A nanobody against a viral NFACT domain protein

The starting design is a 121-residue nanobody that sets all three CDRs against an NFACT RNA-binding domain-containing protein from Megamimivirinae.

Target: MDTKLVKNIVSMDTLQTLINQYAPAMDTSTIFTARFLLGRNADNNWDIYKASNQTDTIFHLDKFPSPYVIINVSIENLTSQQIMVAALLCKLKSKYKSLNNIGVLYTPVSNTLLGSKPGSFIINSNHKKCVINV

Starting nanobody: QVQLQESGGGLEQPGGSLRLSCATSGVTDIILIRGWYRQAPGKQRELVATFTILGDKDYADFVEGRFTISRDNAKNTVYLQMNGLRPEDTAVYYCHANIFNPRKVITVRYWGQGTQVTVSS

Here is the predicted structure of the unmutated complex.
Amino acid sequence: MDTKLVKNIVSMDTLQTLINQYAPAMDTSTIFTARFLLGRNADNNWDIYKASNQTDTIFHLDKFPSPYVIINVSIENLTSQQIMVAALLCKLKSKYKSLNNIGVLYTPVSNTLLGSKPGSFIINSNHKKCVINV
Amino acid sequence: QVQLQESGGGLEQPGGSLRLSCATSGVTDIILIRGWYRQAPGKQRELVATFTILGDKDYADFVEGRFTISRDNAKNTVYLQMNGLRPEDTAVYYCHANIFNPRKVITVRYWGQGTQVTVSS
């Protein structure tokens, strides 16, 4: 692991906080087996993007600037808990946290290309994207 | 039913202090954000301070470091410590919560009834 990315790893305490509120009686073991990376700013979003695997899943607010969240689980293998936690992280760490029911897109990293501005990316038009509102 | 109950308002002198409390009950879903808005007569309700489930805090510019938002999770309560009070702080203070229902995938904002803060010269 690149030592500069250690600060991007979402801590177990943060994940536990969201899990305890979300599904205290449900099996949440898969949350702790996956690595969630959270971008800290536009340049750092690209740092974690460049360090990710093509099969990883990237989360980002659909229509607003936000941190990236990248989880080392393919989109086909994501659990509903992983999707929910990653989407909530994108929203809560954004400037748009107080808006309700806004979209968070998620798609394989392989379905994206870096955009022209730091911290931006483009989704290939021929690929699926998923959106969850939170 | 979700209920938000403010307390701690009152009359204070300029430069004085008040501590507002907001107890939350009846919540079965995820409280993502708690915080305080205020509304003076004839004005729109405006943000004062927010606190996310992850511990991030935001303050309106007019707070100028005078107010501090905090929480006591054991009591399910959020506080606003208000120091250096000014007459311009006179308003009804409302606590709010944005609560996410993961089964319906919807977030709803709830408001308390408000508590009056009056700062008289």

Numbering runs sequentially along each chain, not by an antibody scheme. Binder I30, L32, I53, L54, F100 and P102 cover a largely helical surface that includes target L18, Y22, M84, L88 and L92. Binder D56 and D58 form salt bridges with target K93 and K97, binder I33 also leans on K97, and CDR3 hydrogen-bonds to the target's S98–N101 loop. All structures, and all gains or losses in binding, are computed rather than measured.

1. The predicted change in binding for F100W/I106Y is a large decrease. The tryptophan keeps the phenylalanine's contacts with target M84 and V134 and reaches Y22 and L88, while binder residue 106 still only grazes target N101. Binder T107 even gains hydrogen bonds. The contacts do not explain the loss, and neither mutation can be singled out.

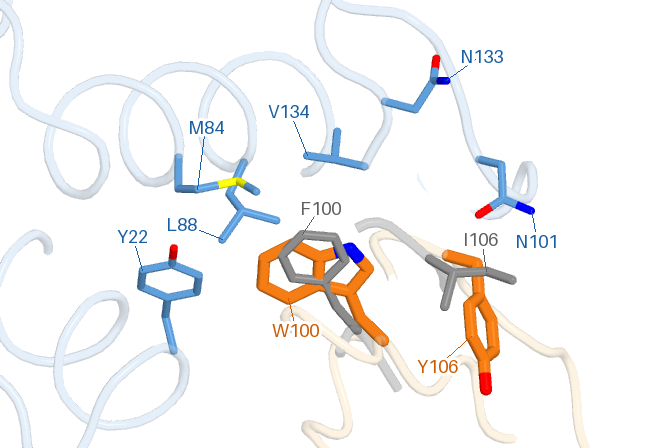
F100W/I106Y near target Y22, M84, L88, N101 and V134, with old side chains gray, new ones orange and target residues blue. Dashes in these pictures mark polar contacts in a single prediction; the text follows the consensus of the predictions, so the two can differ.

2. Carrying D56W/F100A, the nanobody is predicted to bind far worse than the parent. It gives up both the carboxylate paired with target K93 and the ring lying against target M84 and V134. Either loss could matter, but the variant cannot be placed reliably on the target.

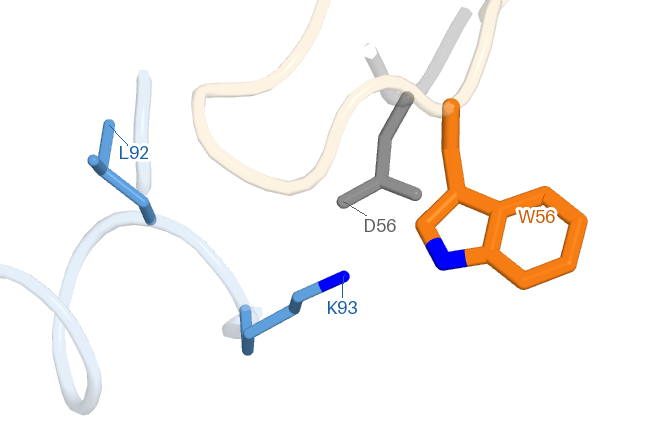
D56W beside target L92 and K93, with the variant laid onto the parent's pose.

3. V105T is a predicted improvement on the parent. The valine only brushes target N101, I132 and N133, whereas the threonine settles against I132, on a strand. The two side chains are similar in shape, so a hydroxyl may simply suit this peripheral position better than a methyl. This variant becomes the parent.

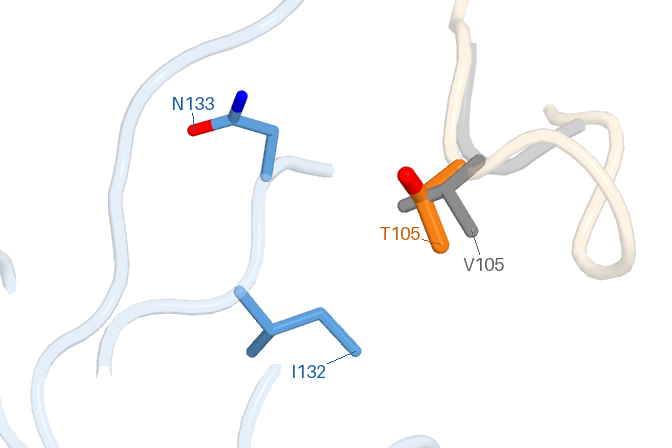
V105T beside target I132 and N133.

4. F100L, applied to this parent, yields a looser predicted binder. The phenylalanine now spans target M84, L88 and V134; leucine keeps L88 and V134 but misses M84. Binder N98 also loses its hydrogen bond to the target S98 backbone. Despite new contacts from binder T52 and R109, the likely reading is that leucine underfills this hydrophobic patch.

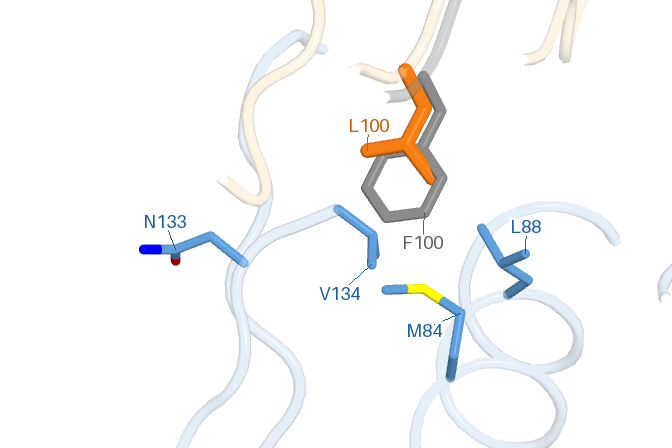
F100L against target M84, L88 and V134.

5. If the parent takes D58Y, it is expected to bind much less strongly. The CDR2 aspartate pairs with target K97, and a neutral, bulky tyrosine cannot replace that salt bridge. No dependable binding geometry emerges, which could reflect lost charge, added bulk or both.

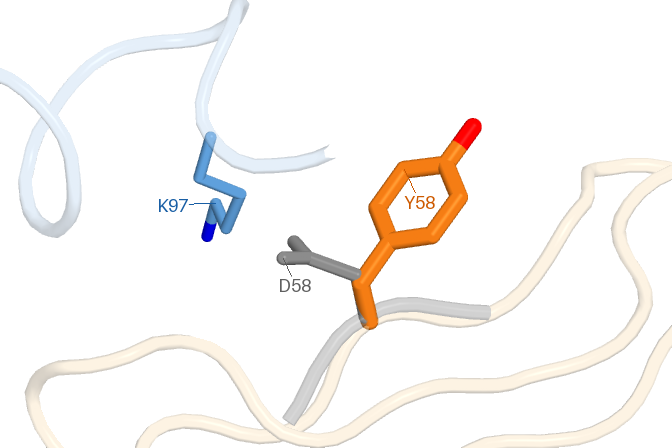
D58Y near target K97, with the variant superposed on the parent's pose.

6. For predicted binding, L32Y/P102I is strongly detrimental. In the parent, L32 nestles against target L88 and L92, and P102 rests on target Y22; the variant's placement is uncertain. Tyrosine may crowd the helix, or losing proline may loosen CDR3, but the pair cannot separate these possibilities.

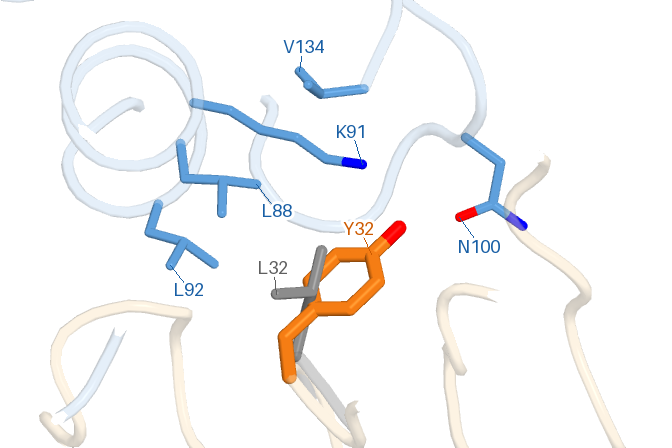
L32Y near target L88, K91 and L92, with the variant laid onto the parent's pose.

7. The computed effect of D58G is a large drop in binding. The group that pairs with target K97 is gone again, and again the complex is poorly defined. Since glycine adds no bulk yet fares as tyrosine does, the missing negative charge is the simplest shared explanation.

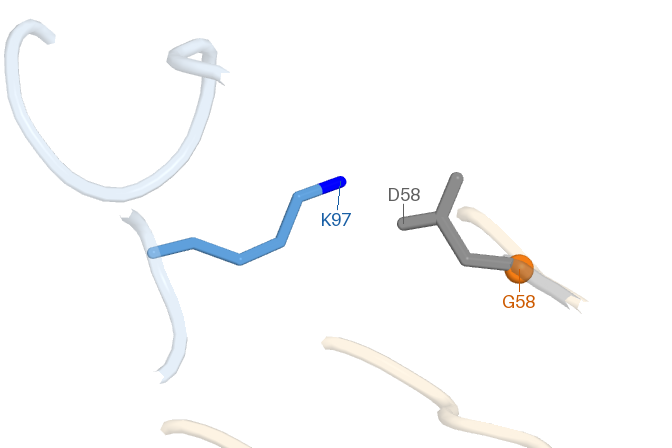
D58G near target K97, with the variant overlaid on the parent's pose.

8. With I33D, the nanobody is modelled as binding far worse than the parent. The isoleucine lies against target K97, and with aspartate there is no trustworthy arrangement to inspect. An acid near a lysine sounds attractive, but lysine also has a long hydrocarbon stem, and this CDR1 position probably needs a nonpolar fit against it.

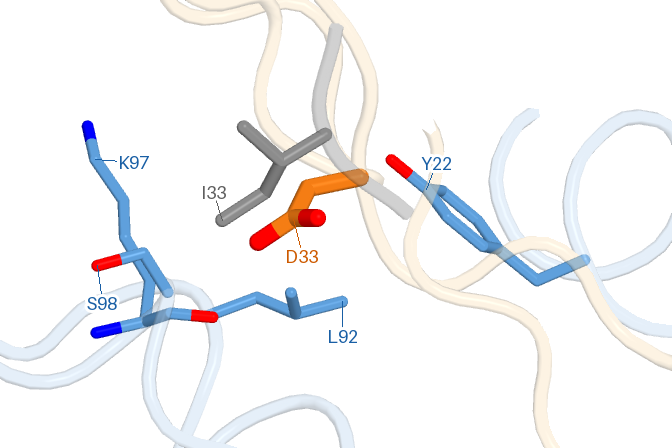
I33D with target Y22, L92, K97 and S98.

9. I30G comes out as a predicted regression from the parent. Side-chain packing against target Q21 and Y22 gives way to a hydrogen bond from the glycine backbone to Q21. Binder T52, F100 and I106 pick up contacts, but these apparently do not repay the lost nonpolar surface or a more flexible CDR1.

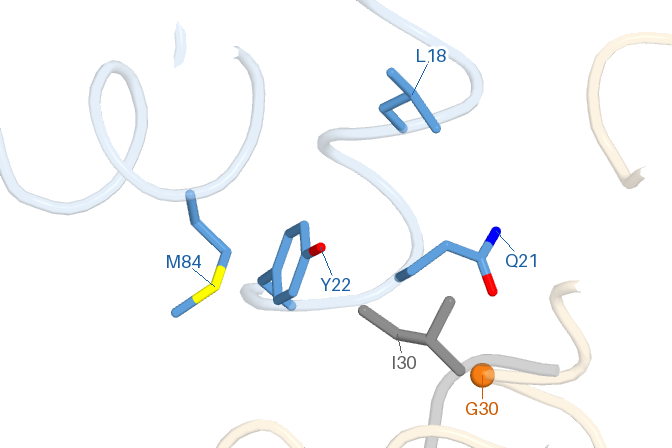
I30G beside target L18, Q21 and Y22.

10. Applying T107S/R109G yields a tighter predicted binder. Serine gives up the threonine's packing against target N100, keeps the main-chain bond to N101, and adds hydrogen bonds to target K91 and the backbones of N101 and V134. At binder position 109, the arginine's bond to the target S98 backbone is replaced by one from the glycine backbone to target N100. Smaller side chains may let CDR3 sit closer, though the credit cannot be divided.

Nearby, binder L32 moves from target L92 to K91, binder I33 and T52 gain target L92 and K97 respectively, and binder N98 loses its bond to target S98. Both mutations are carried forward.

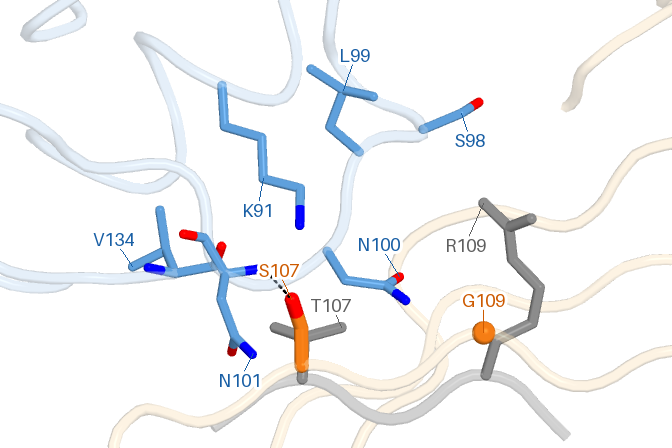
T107S/R109G with target K91, the S98–N101 loop and V134.

11. If I30M/I33V is added, the nanobody is expected to bind more strongly. Methionine keeps the contacts with target Q21 and Y22, while valine stays on target K97 but releases L92, which binder I53 now reaches. Binder N98 settles against target S98 and regains the hydrogen bond to its backbone. The shorter valine may allow this adjustment, although methionine could equally contribute. This is the new parent.

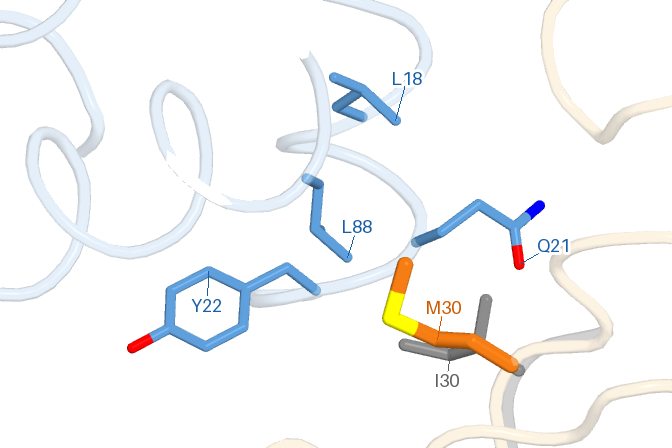
I30M among target L18, Q21, Y22 and L88.

12. For binding to the target, I53H/S107T is predicted to be very harmful. Histidine trades the isoleucine's contacts with target Q21 and L92 for packing and a hydrogen bond at T17. Threonine lies against target N100 and N101 and keeps its main-chain bond, but the serine's other hydrogen bonds disappear, as does that from binder N98 to target S98. This fits a preference for serine, without isolating it.

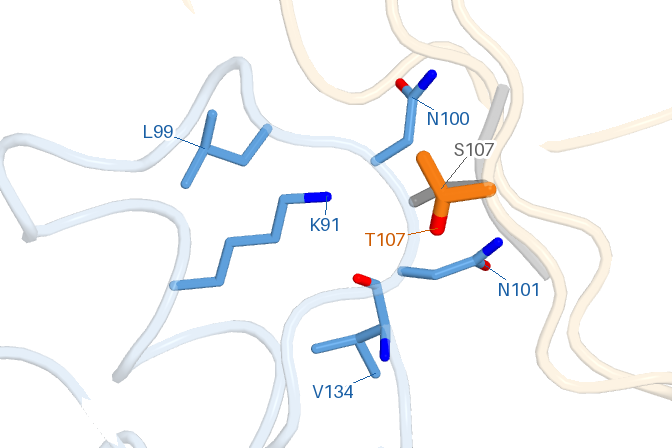
S107T near target K91, N100, N101 and V134.

13. The modelled result of F100R is a steep fall in binding. Arginine keeps target M84 and reaches Y22 but leaves L88 and V134. Binder L32, I53 and N98 also lose contacts, though I106 gains some packing. A charged group is probably poorly accommodated on this greasy patch.

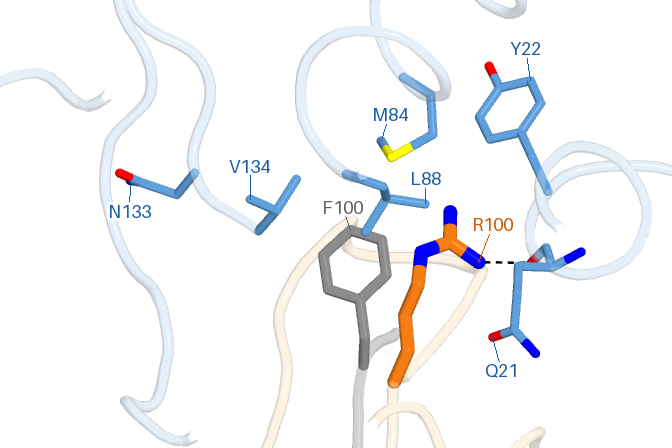
F100R among target Y22, M84, L88 and V134.

14. Carrying V33L/I106P, the binder is predicted to hold the target far less well than the parent does. Leucine still meets target K97, and proline makes fuller contact with target N101 than isoleucine did. However, binder I53 loses target L92 and binder N98 loses target S98. Leucine's shape or proline's backbone constraint could be responsible.

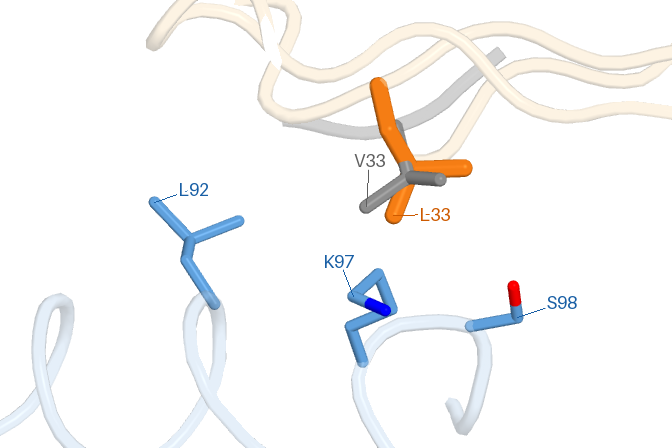
V33L beside target L92, K97 and S98.

15. V33N is a large predicted step back from the parent. Unlike valine on target K97, asparagine finds no lasting contact, and the nanobody shifts. Binder I53 comes off target Q21 and binder N98 off target S98. As the size change is modest, polarity is the likelier cause, consistent with I33D.

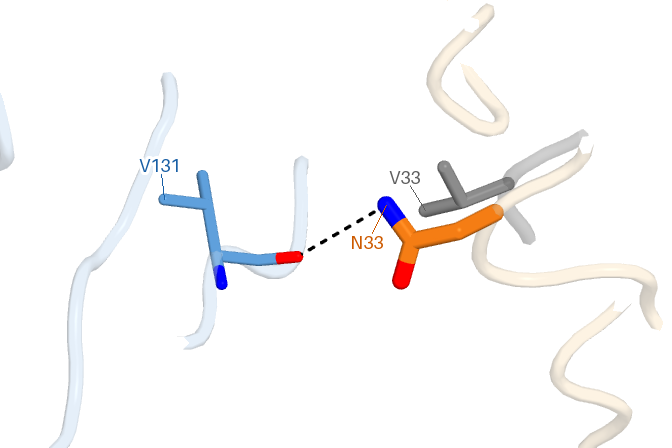
V33N with target V131, the parent laid onto the variant's pose.

16. For computed binding, V33S/H96L is strongly detrimental. Serine only skims target K97 and S98, losing the valine's packing, while binder residue 96 remains at the fringe of target S98. Binder N98 again loses its hydrogen bond there. The earlier polar replacements make V33S the natural suspect, but H96L is not excluded.

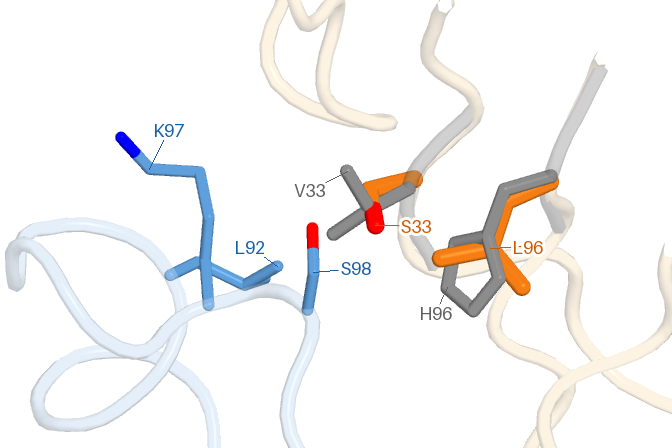
V33S/H96L near target L92, K97 and S98.

The best design is variant 11, which carries I30M/I33V/V105T/T107S/R109G. It is predicted to bind far better than the start, with a confidently modelled interface.

Final nanobody: QVQLQESGGGLEQPGGSLRLSCATSGVTDMILVRGWYRQAPGKQRELVATFTILGDKDYADFVEGRFTISRDNAKNTVYLQMNGLRPEDTAVYYCHANIFNPRKTISVGYWGQGTQVTVSS

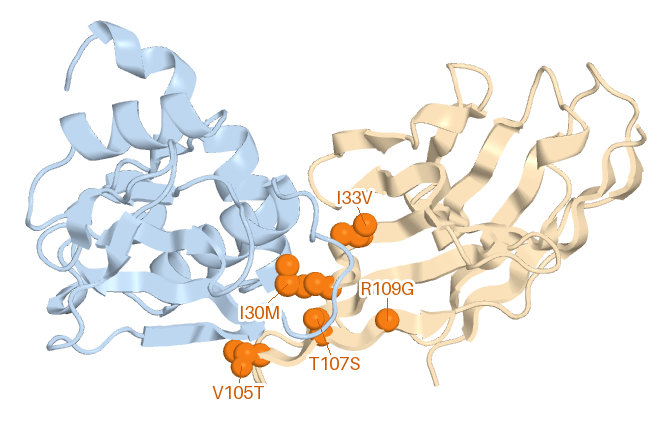
The final complex, with the target pale blue, the binder pale orange and side chains that differ from the start as orange spheres.

The predictions favor a closely fitted nonpolar surface over the target's helices, supplied by binder M30, L32, I53, L54, F100 and P102. Phenylalanine at binder position 100 spans target M84, L88 and V134, and does better than leucine or arginine. Position 30 prefers a substantial hydrophobic side chain to glycine, and position 33 suits a nonpolar, beta-branched one against target K97.

The target's K93 and K97 call for acids at binder positions 56 and 58, with the cleaner evidence at 58. Along the target's S98–N101 loop, the favored arrangement is binder N98 together with small, hydrogen-bonding S107 and G109, while binder T105 rests on target I132.

The predictions argue against removing the charge at binder position 58, making 33 polar, or shrinking or charging 100. They also caution against judging a mutation by its own contacts, since a side chain can touch more of the target while the design as a whole fares worse.